The target is a bacterial protein containing a DUF4258 domain. Its binding site spans several strands rich in lysine, arginine and tyrosine, together with neighbouring loops, one of which displays a leucine and a methionine side by side.

Target sequence: MWDVTDKWGNRIELTDERWQHIIEYHWELRHSLDKVLSTVRTGRRKQSLMDPHKYTYYKDFEGLPHNYTRIVVIVKLIRNNFIITAYPIRKRR

The starting design is an 84-residue helical minibinder: MSIEEQIQEVIQRERDLSEDDGVADAMRSMAQEYRSGPNRAAVKARARSLLARADANREDDFQSERDRRENDLDRRFLRLILAL

In silico complex, binder last:
């Protein structure tokens, strides 16, 4: 169980169950928990069009495996704020 | 396939795409609000506004292929609401 506070003051949790889900589907993140949490803490974010409680946080990193450059973290900001999932992408720049 | 059936198909595809049901539930809620009325014009006005926002997204605005696919499903859903 982990907690982070984003730039807007929201306390956001990551449960053990959600972390196991993340690494099950995105094994390349297994050593990048600190970067996942950092993405929520200090990354940029974008609100979902249809679900105003759903946000996409993103941040660029050096040293990600397989030439990945960015971590994306999907967060639900409702009564209990939590990380849904995370995955890396390759973004040109 | 009827407009209503296409709406249910899009909702199911959104549920299959996403790891949470929030967007699919919002889609179902809007369709239900239209069906049960009393203010169908207000539902279409909101759908029109959301569609304009979804259409304004550029490729560079998407953080992943999943994000782009979700935008495409949002656009298709909103167009189906407007076609009711």
């Amino acid at each position: 169980m982990w907690d982070v506070t984003d730039k807007w003051g929201n306390r956001i949790e990551l449960t053990d169950e959600r972390w196991q889900h993340i690494i099950e589907y995105h094994w390349e993140l297994r050593h990048s928990l600190d970067k996942v949490l950092s993405t929520v803490r200090t990354g940029r974010r974008k609100q979902s069009l249809m679900d105003p409680h759903k946000y996409t946080y993103y941040k660029d990193f050096e040293g990600l495996p397989h030439n990945y450059t960015r971590i994306v973290v999907i967060v639900k900001l409702i009564r209990n704020n939590f990380i849904i999932t995370a995955y890396p992408i390759r973004k040109r720049r | 396939m009827s407009i209503e059936e296409q709406i249910q198909e899009v909702i199911q595809r959104e549920r299959d795409l996403s790891e949470d049901d929030g967007v699919a539930d919002a889609m179902r809620s809007m369709a239900q609000e239209y069906r049960s009325g009393p203010n169908r014009a207000a539902v279409k006005a909101r759908a029109r506004s959301l569609l304009a926002r979804a259409d304004a997204n550029r490729e560079d605005d998407f953080q992943s292929e999943r994000d782009r696919r979700e935008n495409d499903l949002d656009r298709r859903f909103l167009r189906l609401i407007l076609a009711l």

At the outset, helices 2, 3 and 4 of the binder gather around the target's Leu49 and Met50. One binder loop, carrying Glu19 and Asp20, pairs with target Arg18, Lys54 and Lys76, while another, carrying Phe62 to Ser64, lies near target Tyr58, Arg70 and Tyr87. Nothing here is measured in a laboratory: the structures and all changes in binding are computed. Each design is made from the running best, initially the starting design, and compared with it.

Carrying alanine 54 to tyrosine, the binder is predicted to be greatly impaired in binding. Ala54, in helix 3, only grazes target Leu49, and with tyrosine there the complex cannot be modelled reliably. A large ring may not fit where a methyl group sits, though there are no new contacts to confirm this. Alanine stays.

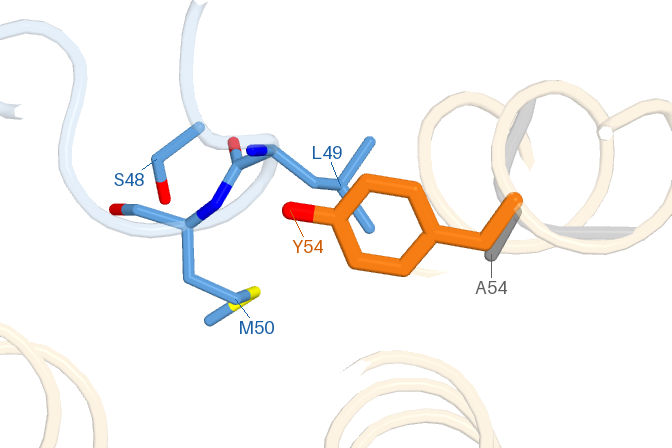
Alanine 54 to tyrosine, overlaid on the earlier pose, with the old side chain in gray, the new one in orange and target Ser48, Leu49 and Met50 in blue. Only one of the repeated predictions is pictured each time, with dashes for its possible hydrogen bonds; the text follows the consensus of the predictions, so the two can differ.

The next design combines glycine 22 to lysine, phenylalanine 62 to tyrosine and phenylalanine 77 to tyrosine, and versus the running best it is predicted to be much the weaker binder. Beforehand, Gly22 in helix 2 brushes target Asp51 and Lys76, Phe62 makes a backbone hydrogen bond to target Lys91, and Phe77 in helix 4 rests on target Met50. The variant has no dependable pose, so the blame cannot be divided. All three edits are dropped.

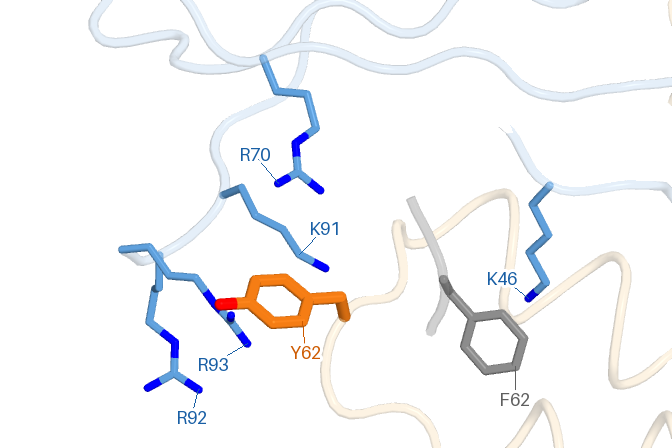
Phenylalanine 62 to tyrosine, overlaid on the earlier pose, near target Lys46, Arg70 and Lys91.

For the aspartate 20 to tryptophan variant, the computed affinity declines. In its loop, Asp20 forms salt bridges with target Lys54 and Lys76, despite lying close to the target's negative Asp51. Tryptophan keeps a contact with target Ile84 and adds Phe82, but both bridges go, as does the hydrogen bond from binder Ser18 to Lys54. The added nonpolar contact apparently cannot repay these polar losses, and aspartate remains.

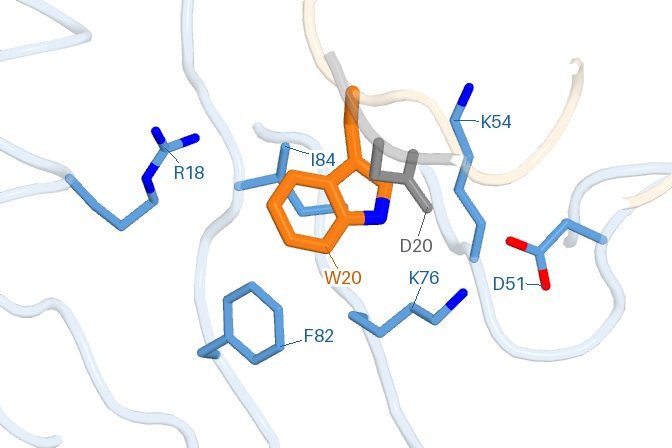
Aspartate 20 to tryptophan, among target Lys54, Lys76, Phe82 and Ile84.

Together, aspartate 60 to tyrosine, arginine 66 to histidine and aspartate 74 to glutamate are expected to leave affinity roughly intact. Loop position 60 loses a marginal contact with target Lys91. In helix 4, position 66 loosens against target Tyr87, while Glu74 stays on target Leu49 and Met50 and adds a hydrogen bond to the Met50 backbone. Binder Asp20, Val23 and Phe62 also give up contacts. Gains and losses may cancel, and the running best is unchanged.

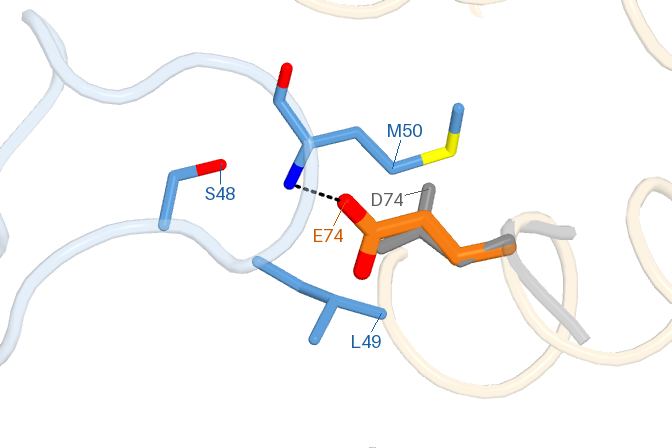
Aspartate 74 to glutamate, beside target Ser48, Leu49 and Met50.

Carrying arginine 66 to glutamate, the binder is improved in predicted binding. Arginine only lies against target Tyr87, whereas glutamate keeps that contact and adds a hydrogen bond. Binder Ser64 also gains contact with target Ile89, although Asp20 loses its bridge to target Lys54. The new bond plausibly helps, as may bringing an acid to a largely basic surface. This design becomes the running best.

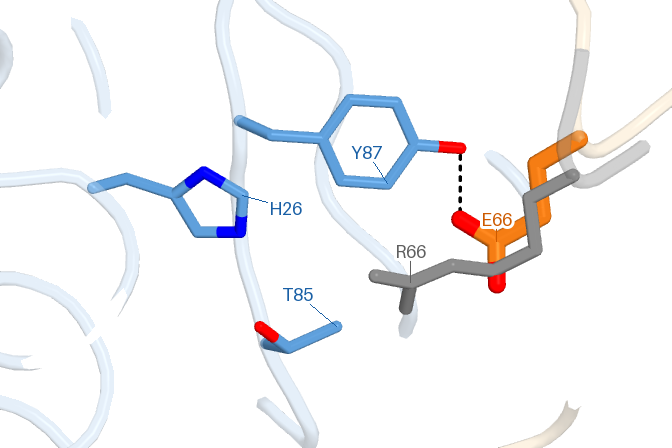
Arginine 66 to glutamate, with target His26, Thr85 and Tyr87.

Versus that running best, the glycine 22 to arginine variant is modelled as a far weaker binder. Glycine sits at the fringe of target Asp51 and Lys76, and with arginine no trustworthy arrangement of the complex emerges. The contacts do not explain the loss, and the edit is set aside.

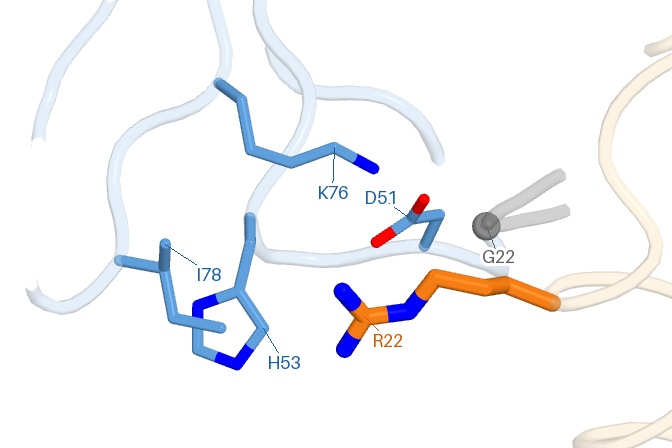
Glycine 22 to arginine, near target Asp51, His53 and Lys76.

For the phenylalanine 62 to asparagine variant, the predicted affinity falls. This loop position trades its backbone hydrogen bond with target Lys91 for backbone and side-chain bonds with target Arg70. Its binder neighbour Gln63 meanwhile loses both its own bond to Arg70 and its contact with target Tyr58. The new bonds seem to come at the neighbour's expense, so phenylalanine is kept.

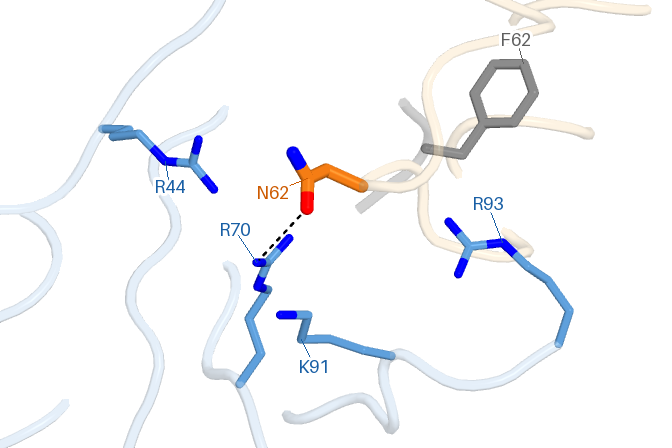
Phenylalanine 62 to asparagine, with the old binder overlaid on the new pose, near target Arg44, Arg70 and Lys91.

Aspartate 20 to leucine, methionine 30 to lysine and glutamate 66 to isoleucine are together expected to lower affinity sharply. Leucine cannot keep Asp20's salt bridge with target Lys76, nor isoleucine Glu66's hydrogen bond with target Tyr87, and lysine puts a charge on helix 2 near target Met50. Any of these could matter, but the variant cannot be placed with confidence. None is retained.

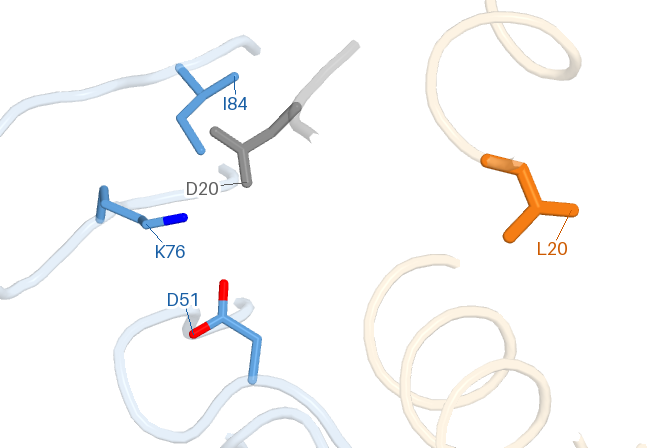
Aspartate 20 to leucine, overlaid on the earlier pose, with target Asp51, Lys76 and Ile84.

Carrying leucine 50 to glutamine, the binder is computed to bind less well than the running best. Leu50, in helix 3, meets target Leu49 in a simple hydrophobic contact. Glutamine still touches that residue and even hydrogen-bonds to its backbone. Stripping water from a polar amide may cost more than this bond returns, and leucine stays.

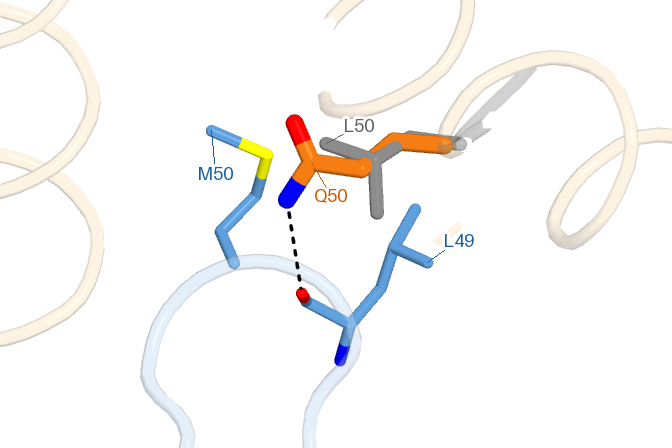
Leucine 50 to glutamine, beside target Leu49 and Met50.

Versus the running best, the leucine 50 to tryptophan variant is predicted to be the weaker binder. The larger side chain reaches target Met50 as well as Leu49, but binder Leu78 loses its hold on Met50. Taken with the glutamine result, this suggests that position 50 suits a nonpolar side chain small enough to leave its neighbours room. The edit is discarded.

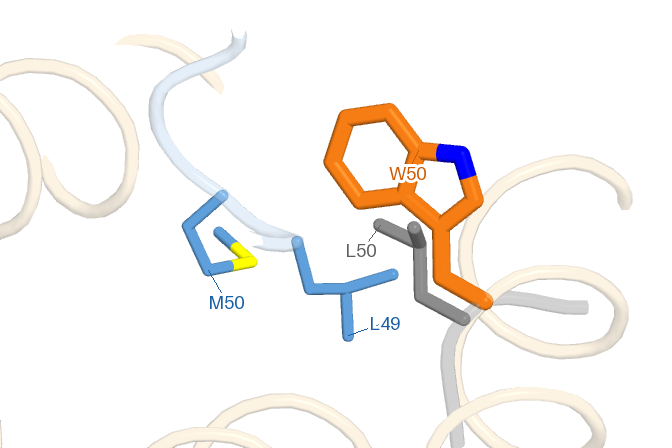
Leucine 50 to tryptophan, beside target Leu49 and Met50.

For the glycine 22 to tyrosine variant, the modelled affinity drops steeply. Glycine has little to lose in its faint contacts with target Asp51 and Lys76, yet tyrosine leaves the binder without a reliable pose. The cause is unresolved, and the running best stands.

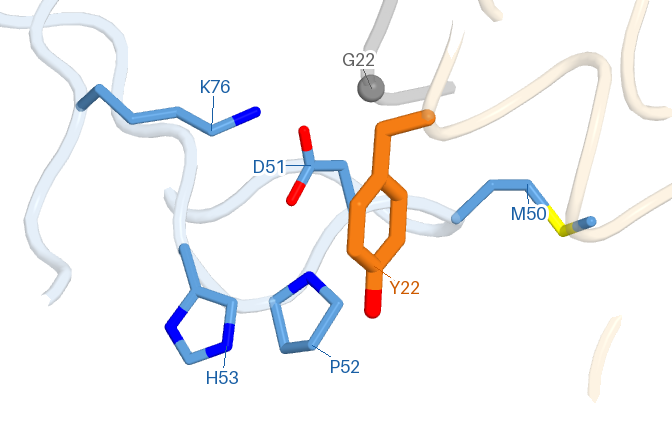
Glycine 22 to tyrosine, near target Met50, Asp51, His53 and Lys76.

Methionine 27 to phenylalanine, arginine 53 to glutamine and phenylalanine 77 to leucine are jointly expected to lower affinity greatly. Phe27 in helix 2 settles more closely on target Met50, and Gln53 in helix 3 preserves the contact with target Leu49. In helix 4, however, both position 77 and Leu78 let go of Met50, even as binder Leu50 reaches it. Losing that side of the hydrophobic cluster is a likely cause, though no edit is isolated. All are dropped.

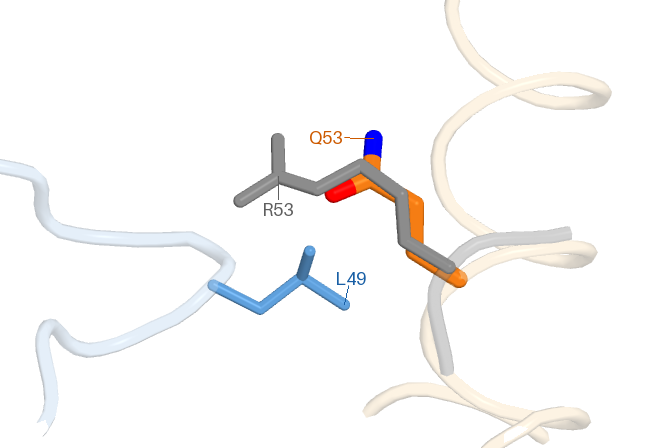
Arginine 53 to glutamine, next to target Leu49.

Carrying glutamine 63 to glutamate, the binder is predicted to bind better than the running best. Gln63 lies on target Tyr58 and hydrogen-bonds to target Arg70. Glutamate, almost identical in shape, keeps the Tyr58 contact and forms salt bridges with target Arg44 and Arg70, plus a backbone hydrogen bond to the latter. Among other shifts, binder Glu65 pairs with target Arg92, while binder Ser64 leaves target Tyr87. Matching the arginines' charge probably drives the gain, and Glu63 joins Glu66 in the running best.

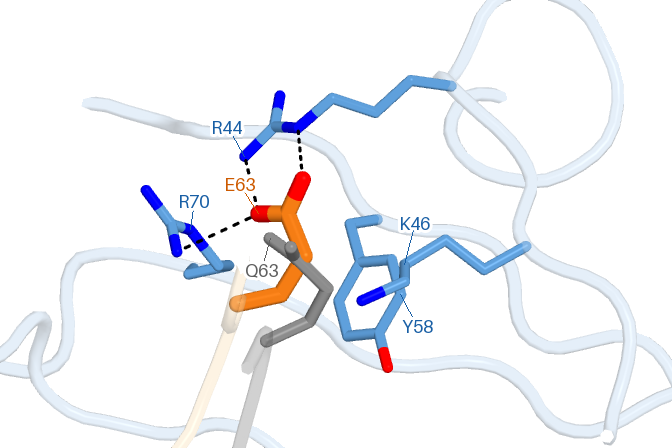
Glutamine 63 to glutamate, among target Arg44, Lys46, Tyr58 and Arg70.

Versus the running best, a design with glycine 22 to arginine, methionine 27 to tyrosine and glutamate 65 to aspartate is modelled as the stronger binder. Where glycine hardly reaches the target, Arg22 lies along target Asp51, Lys54 and Lys76 and forms a salt bridge with Asp51. Binder Asp20 escapes the like charge of Asp51 and switches its bridge from Lys76 to Lys54. Tyr27 maintains the contact with target Met50, and Asp65 in helix 4 the bridge to target Arg92.

All three edits are carried forward, and none can be credited alone. The same arginine is strongly disfavored as a single edit on an earlier background, so its value seems to depend on context, perhaps its companion edits or Glu63.

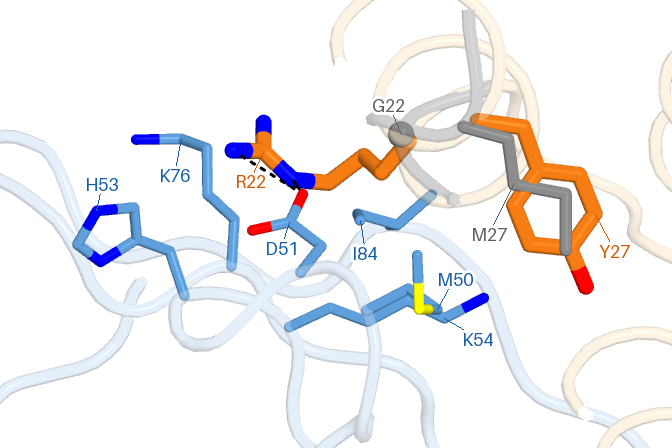
Glycine 22 to arginine and methionine 27 to tyrosine, with target Met50, Asp51, Lys54 and Lys76.

For the aspartate 74 to proline variant, the predicted affinity declines severely. Asp74 sits against target Leu49 and Met50, while the proline variant yields no credible pose. Glutamate is tolerated here in an earlier combination, which points to the backbone: proline lacks the amide hydrogen that a helix uses for bonding and may distort helix 4. Aspartate remains.

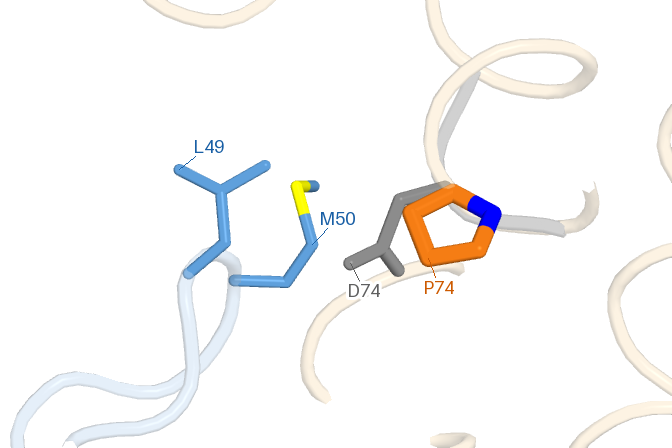
Aspartate 74 to proline, overlaid on the earlier pose, beside target Leu49 and Met50.

Glutamate 59 to tyrosine in the binder is expected to lower affinity by a wide margin. This loop glutamate forms a salt bridge with target Arg92, which the neutral tyrosine only skims. Binder Asp61 also loses a backbone hydrogen bond to target Lys46, and a new bond from binder Asp67 to target Tyr58 apparently does not compensate. The charge pair may hold the whole loop in place, and glutamate is kept.

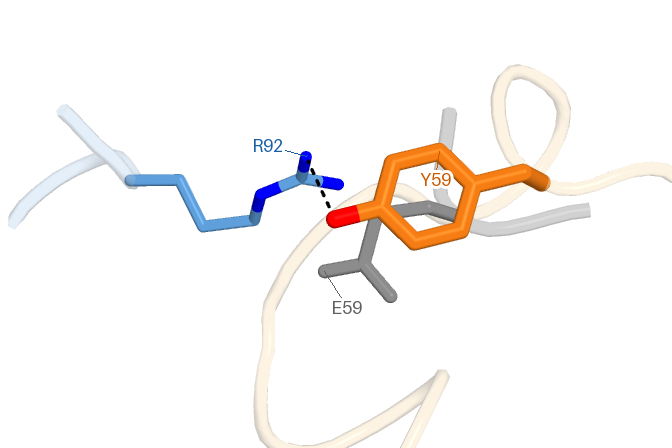
Glutamate 59 to tyrosine, next to target Arg92.

The best design overall carries glycine 22 to arginine, methionine 27 to tyrosine, glutamine 63 to glutamate, glutamate 65 to aspartate and arginine 66 to glutamate. It is predicted to bind far better than the starting design, with a confidently modelled interface.

Final sequence: MSIEEQIQEVIQRERDLSEDDRVADAYRSMAQEYRSGPNRAAVKARARSLLARADANREDDFESDEDRRENDLDRRFLRLILAL

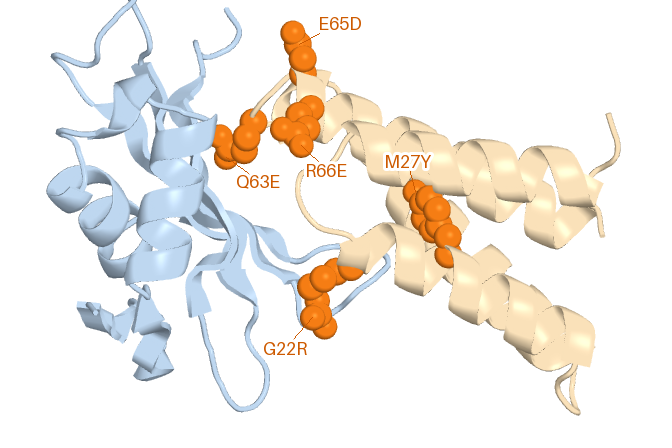
The whole final complex, with the target in pale blue, the binder in pale orange and the side chains that differ from the start as orange spheres.

Against this target, the predictions favor a binder that encloses the hydrophobic loop and meets the basic residues with acids. Target Leu49 and Met50 are held by mostly nonpolar side chains, including binder Val23, Ala26, Tyr27, Met30, Leu50, Phe77 and Leu78, with leucine preferred at 50 over a polar or bulkier residue. Acids suit binder positions 59 and 65 opposite target Arg92, 63 opposite Arg44 and Arg70, 67 opposite Lys46 and 20 opposite Lys54. Glutamate is also favored at binder position 66, although it has no steady target contact in the final model. Binder Arg22 can pair with target Asp51, but is favored only in combination.

The predictions discourage replacing the salt-bridging acids at binder positions 20 and 59 with aromatics, placing tyrosine at 22 or 54, putting proline at 74, and loosening helix 4 from target Met50. They also caution against new contacts that displace a neighbour's, so each edit is best judged across the whole interface.